Changing a minibinder against a Cyanovirin-N domain-containing protein

The target was a Cyanovirin-N domain-containing protein from the leotiomyceta group of fungi. Its binding site combined a leucine-rich helix near the N-terminus with a surface of strands, loops and a short helix bearing both hydrophobic and charged side chains.

The target sequence was: MRSTTAAVASSPVQLLLLLHSPSKQLPHPTPSTMSFHLSGEDIRIEDNHILRARLRNVNGDLVDAEIDLDHCLGNADGMIQWDNRDFSQSCQNVHYAIEGGGAVPVLRCELRTEEGNWEARDVNLAERIENQDGRFVFT

The starting design, a four-helix minibinder of 75 residues, was: QSEREIREAVEILERLIEKRMEALPSSKDHLKYWARKGDYEAIREQLERLYEKGFIPEEIFEQFEAVLDWIERNQ

All structures here were predicted, and the binding outcomes were computed from them rather than measured.

At the start, binder helices 1 and 4 lay against the target's leucine-rich helix, around P12, L15, L18 and L19. Helix 2 met the target's strands at M79 and V123, and helix 3 faced its E127, R128 and E130. Each mutant was made from, and compared with, the best design so far, called the template. All changes were made to the binder.

The first mutant was Y33F/W70F. Binder Y33, in helix 2, rested on target M79, while W70, in helix 4, covered target A9, S11, P12 and L15. In terms of predicted binding, the pair was an improvement, and it became the template. Both phenylalanines kept those contacts, and F70 added target S10. Plain aromatic rings may have suited these largely nonpolar patches, though neither change was tested alone.

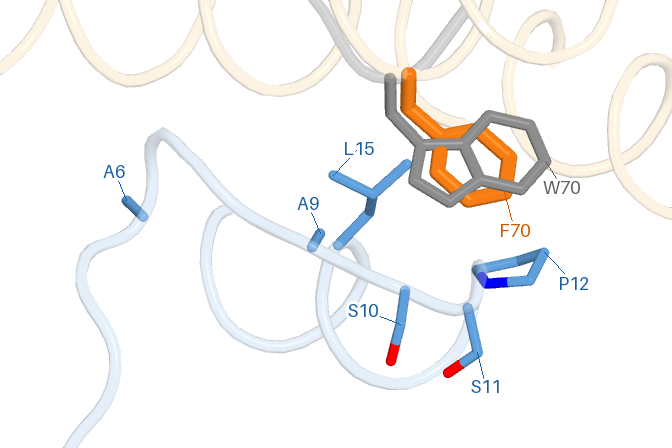
W70F is shown near target A9, S10, S11, P12 and L15, with the old side chain gray, the new one orange and target residues blue. Throughout, dashed lines are the polar contacts of just the one model drawn; the description keeps to bonds found in a majority of the models.

P25N/D29S altered helix 2, where binder P25 leaned on target E99 and D29 grazed target M79. The model made this mutant a poorer binder than the template, and it was dropped. N25 only brushed target E99, and S29 remained marginal. Losing proline's contact, or its rigid backbone at the start of the helix, may have been the cost.

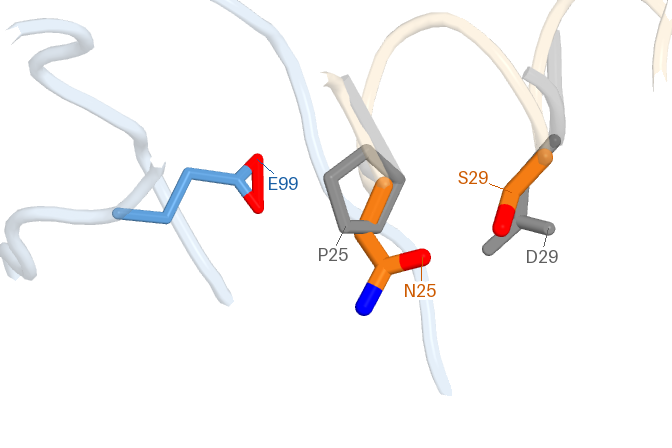
P25N and D29S are shown with target E99.

Next came H30Y/A66L. Binder H30, in helix 2, touched target M79, I80 and V123 and hydrogen bonded to the target backbone at D122, while A66, in helix 4, touched target A6. The pair was predicted to make a much looser binder and was set aside. The binder shifted, with Y30 keeping only target M79. L66 reached target L15, L18 and L19, but helix 1 lost hold of L19. These losses may have outweighed the new leucine contacts.

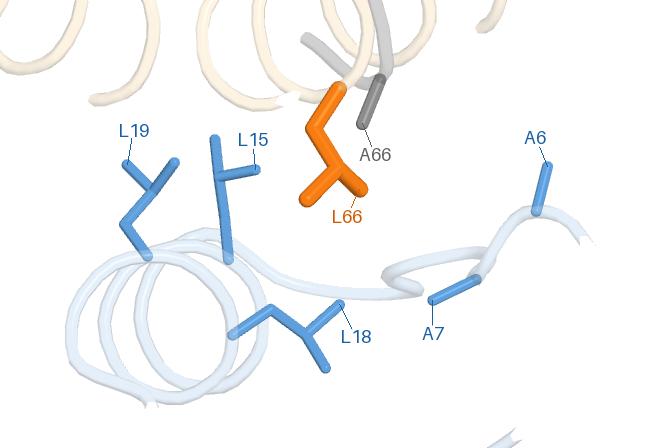
A66L is shown with target A6, L15, L18 and L19.

E22K/H30Y/A66L repeated those changes and added one at binder E22, a loop residue with no steady target contact. The modelled interaction gained strength over the template, and all three changes were carried forward. In a shifted pose, Y30 lay against target W82 and hydrogen bonded to target D83, L66 met target L18 and L19, and binder L24 settled onto target D122, V123 and N124. Only E22K separated this mutant from the previous one, so it made the difference in this background. Yet K22 had no steady partner either, which suggested an indirect effect that its contacts could not explain.

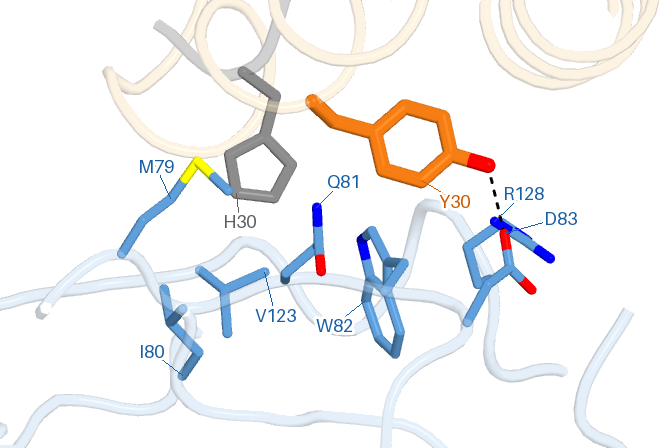
H30Y is shown with target M79, I80, W82, D83 and V123.

F33L/E62H replaced a ring that touched target M79 and Q81, and a helix 4 glutamate that grazed target K24. Set against the template, the mutant was predicted to bind far more weakly. L33 kept only target M79, H62 found no steady partner, and binder Y30 left target W82 and D83. The loss of the ring, the negative charge or both may have been responsible.

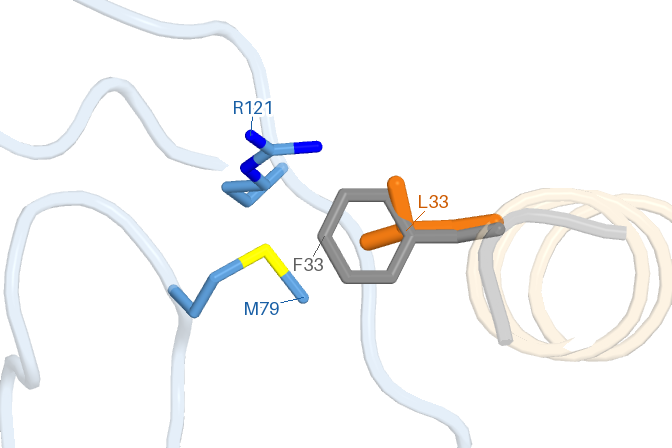
F33L is shown with target M79 and R121, with the old binder laid onto the new pose.

Before the changes E5S/P25K/S26D, binder E5 in helix 1 touched target P12, P25 skimmed target D122, and S26 touched target V123 and hydrogen bonded to the D122 backbone. For predicted binding, this was a large step backward. S5 still met target P12, and binder D26 and D29 formed salt bridges with target R121. However, K25 put a positive charge near that arginine, and binder L24, Y30 and F33 lost contacts. The new salt bridges apparently could not make up for repulsion and disturbed packing.

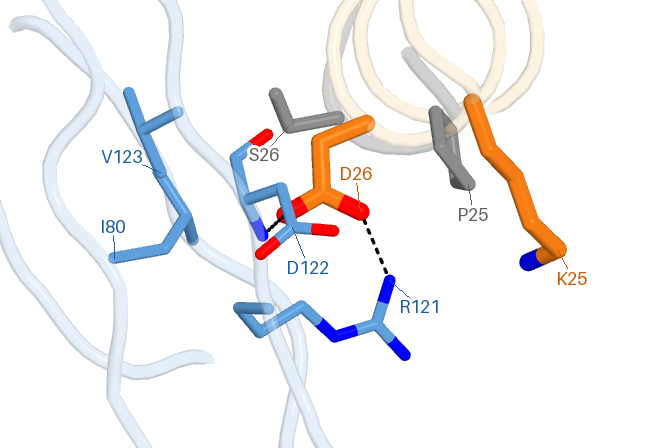
S26D and P25K are shown with target R121, D122 and V123.

A9K/E58Y changed two peripheral binder residues: A9 in helix 1 brushed target L15, and E58 in helix 4 skimmed target L26, P27 and H28. The result was a much poorer predicted binder than the template. Y58 settled against target L26 and K9 had no steady contact, while the binder moved and helix 1 lost contacts with target P12 and L15. A long, charged lysine may have fitted badly beside that hydrophobic helix.

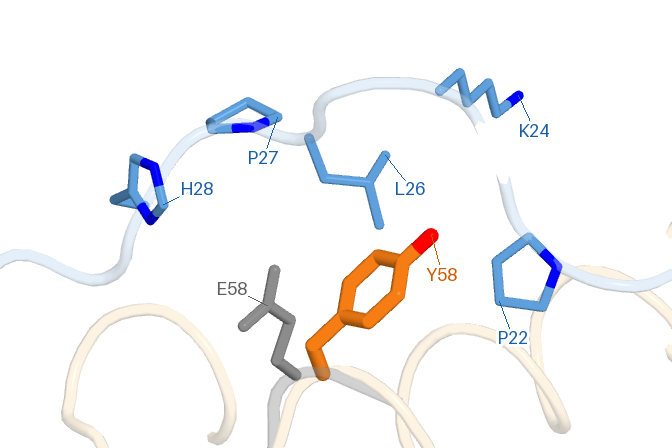
E58Y is shown with target L26, P27 and H28.

R49L/L66E replaced a helix 3 arginine lying against the like-charged target R128, and the leucine touching target L18 and L19. The changes were expected to leave the binder far looser than the template. L49 still touched target R128, and E66 lay against target L15 and L18, while binder Q63 and V67 lost target L19. Placing a carboxylate among leucines probably cost more than any relief of repulsion could repay.

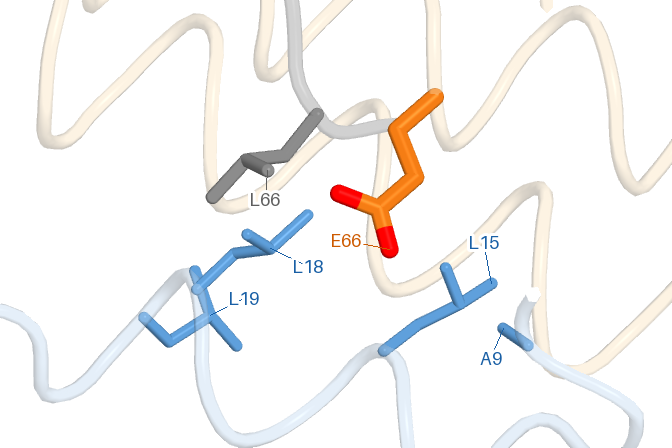
L66E is shown with target L15, L18 and L19.

Y30N/F70Y changed the tyrosine that engaged target W82 and D83, and the phenylalanine spanning target A9 through P12 and L15. The computed interaction kept the strength of the template, which stayed in place. N30 hydrogen bonded to the target backbone at I80 and W82, and Y70 kept the old ring's contacts. Backbone bonds may have stood in for the lost tyrosine contacts, although the two changes could also have offset each other.

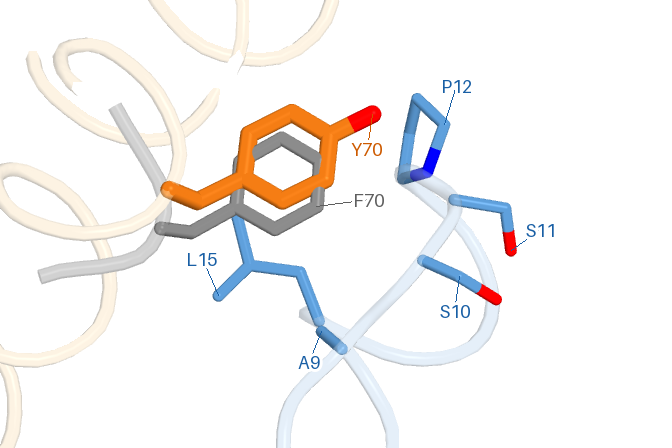
F70Y is shown with target A9, S10, S11, P12 and L15.

E62L/R73Y removed two charges from helix 4, where binder E62 grazed target K24 and R73 hydrogen bonded to the backbone of target A9. In predicted binding, this was a long step back from the template. L62 had no steady partner, Y73 merely brushed target A6, and binder L24 lost its strand contacts. The missing backbone bond was a plausible cause, but so was the loss of the acid at position 62.

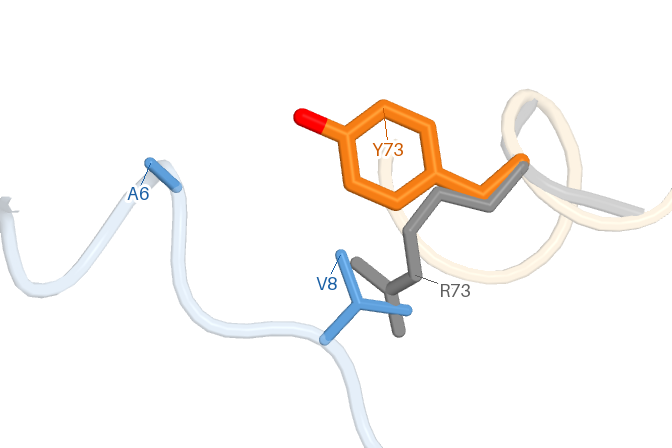
R73Y is shown with target A6 and V8, with the old binder laid onto the new pose.

E5F/E52W/F55Y involved binder E5 against target P12, E52 in helix 3 just reaching target P31, and the loop residue F55 against target A126 and E127. The model rated this mutant an equivalent binder, and the template was retained. F5 stayed on target P12, W52 met target P29, and Y55 touched target V104 and E127 while hydrogen bonding to target N124. The pose shifted and binder I12 left target L15 and L16, so the added bulk seemed to exchange contacts without a net gain.

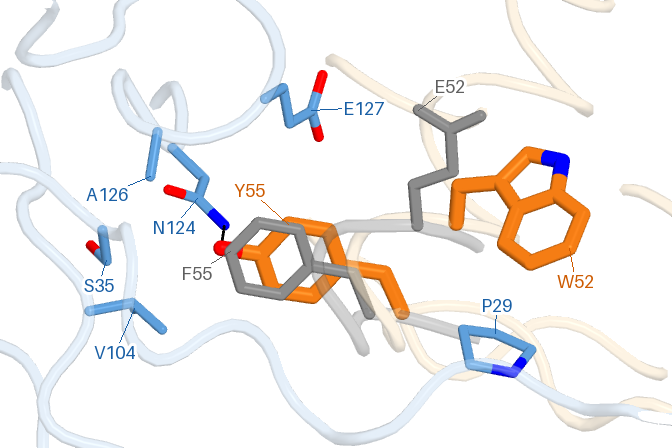
F55Y and E52W are shown with target P29, V104, N124, A126 and E127.

K53R/V67A replaced a helix 3 lysine that touched target E127 and formed a salt bridge with target E130, and a helix 4 valine lying on target L15 and L19. The prediction was for a far looser binder. The mutant could not be placed on the target with confidence, so its contacts offered no explanation. Trimming the valine may have weakened the hydrophobic patch, but that remained a guess.

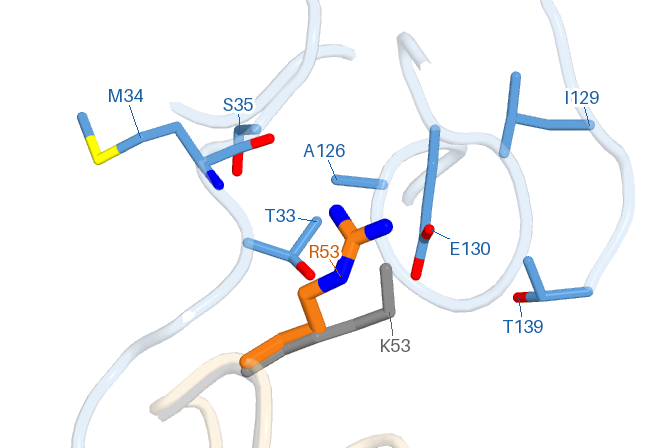
K53R is shown with target A126, I129, E130 and T139, with the mutant laid onto the template's pose.

Y51R/V67T changed the same valine along with binder Y51, a helix 3 residue without steady target contact. The modelled interaction lost much of its strength against the template. T67 kept target L15 but lost L19, R51 made no steady contact, and binder L24 left the strand. Threonine is close to valine in size, so its hydroxyl may have been unwelcome among the leucines, though R51 could also have disturbed the binder itself.

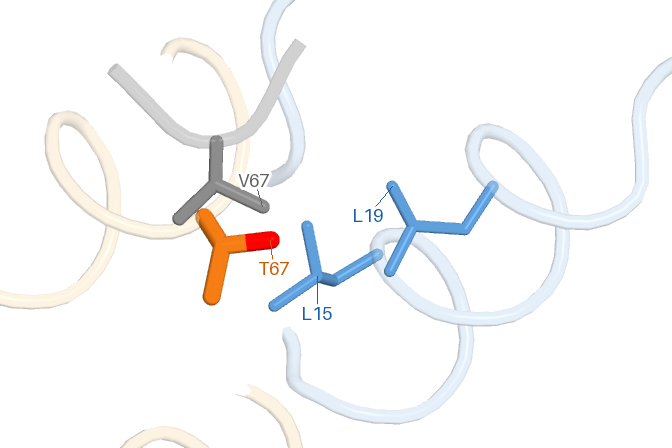
V67T is shown with target L15 and L19.

I12L/F33Y altered the helix 1 isoleucine touching target L15 and L16, and restored the original tyrosine at the position facing target M79 and Q81. Compared with the template, the mutant was computed to bind much more weakly. L12 lost target L16. Y33 kept the ring's contacts, but binder Y30 lost its hydrogen bond to target D83. Either leucine's different branching or the extra hydroxyl could have upset the fit.

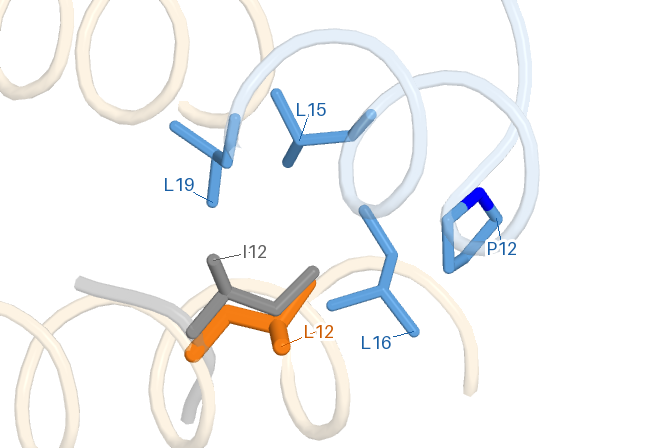
I12L is shown with target P12, L15, L16 and L19.

R49M/E62D changed the arginine beside target R128 and the glutamate that skimmed target K24. In terms of predicted binding, it improved on the template, and both changes were kept. M49 lay along target E127 and R128, and D62 formed a salt bridge with target R2. Binder Y30 gained target M79 and Q81, although L24 lost its strand contacts. Methionine probably preserved packing while removing repulsion, and the shorter acid may have been better placed for pairing. Their contributions could not be separated.

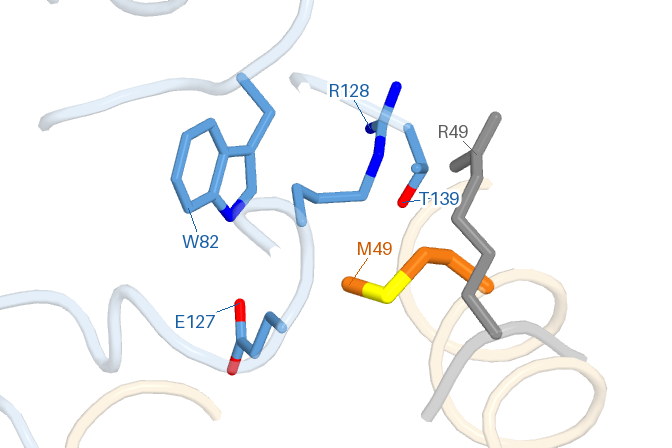
R49M is shown with target W82, E127, R128 and T139.

I12L/E58D was made on this new template, where binder I12 touched target P12, L15 and L16, and E58 grazed target R2. The changes made a poorer predicted binder and were not kept. L12 lost target P12, while D58 met target Q25. Leucine had again covered less of the target helix than isoleucine, which hinted that shape mattered here, though it was never tested alone.

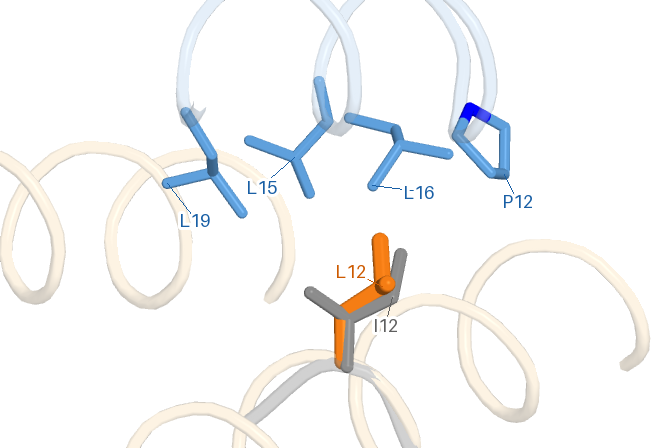
I12L is shown beside target P12, L15, L16 and L19.

F61L/Q63E altered helix 4, where binder F61 brushed target R2 and Q63 rested on target L19. The pair was expected to make the binder much looser than the template. L61 had no steady contact, and E63 only skimmed target L17 and H20. The binder shifted, and its I12 lost target L15 and L16. A new charge beside the leucine patch may have displaced it, or losing the ring may have altered its own packing.

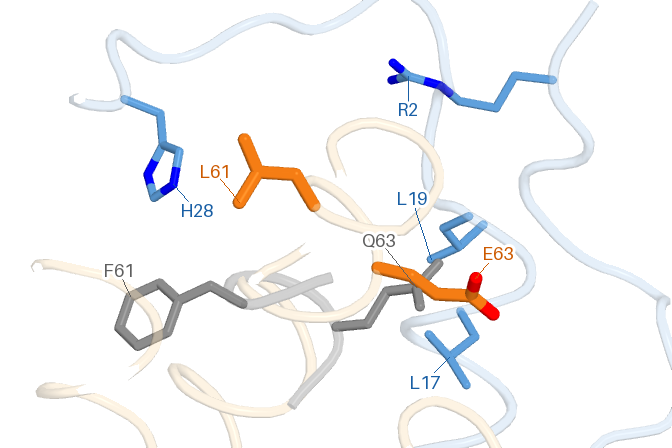
Q63E and F61L are shown with target R2, L17, L19 and H28.

The best design overall was therefore the template that emerged from R49M/E62D, carrying E22K/H30Y/Y33F/R49M/E62D/A66L/W70F. It was predicted to bind far better than the starting design, and its interface was modelled with confidence.

Its sequence was: QSEREIREAVEILERLIEKRMKALPSSKDYLKFWARKGDYEAIREQLEMLYEKGFIPEEIFDQFELVLDFIERNQ

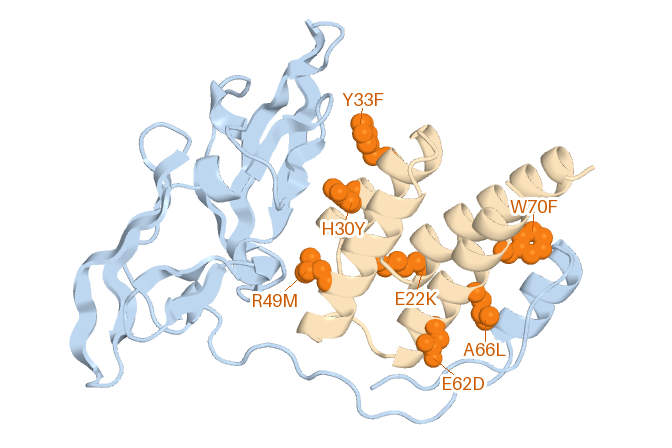
The whole final complex is shown with the target pale blue, the binder pale orange and the side chains that differ from the start as orange spheres.

Taken together, the predictions favored a well-fitted hydrophobic face against the target's P12, L15, L16, L18 and L19. The binder supplied it with isoleucine at 12, leucine at 66, valine at 67 and phenylalanine at 70, where tyrosine also seemed tolerated. Around that face, they favored a neutral glutamine at 63, an arginine at 73 bonding to the target backbone, and an aspartate at 62 that joined binder E65 in pairing with target R2.

Against the target's strands, the predictions favored serine at binder position 26, phenylalanine at 33 over target M79, and a hydrogen-bonding residue such as tyrosine at 30. Beside target R128, they favored an uncharged methionine at 49. Lysine at 22 mattered despite lacking a steady contact, since H30Y/A66L was favored only in its company.

The predictions argued against adding charged or polar groups at the leucine patch, shrinking or reshaping the side chains packed there, placing positive charge beside target R121 or R128, and giving up the acid at binder position 62. Because changes came in groups, most of these preferences were inferences. New contacts alone did not ensure better predicted binding, as gains at one position often came with losses elsewhere.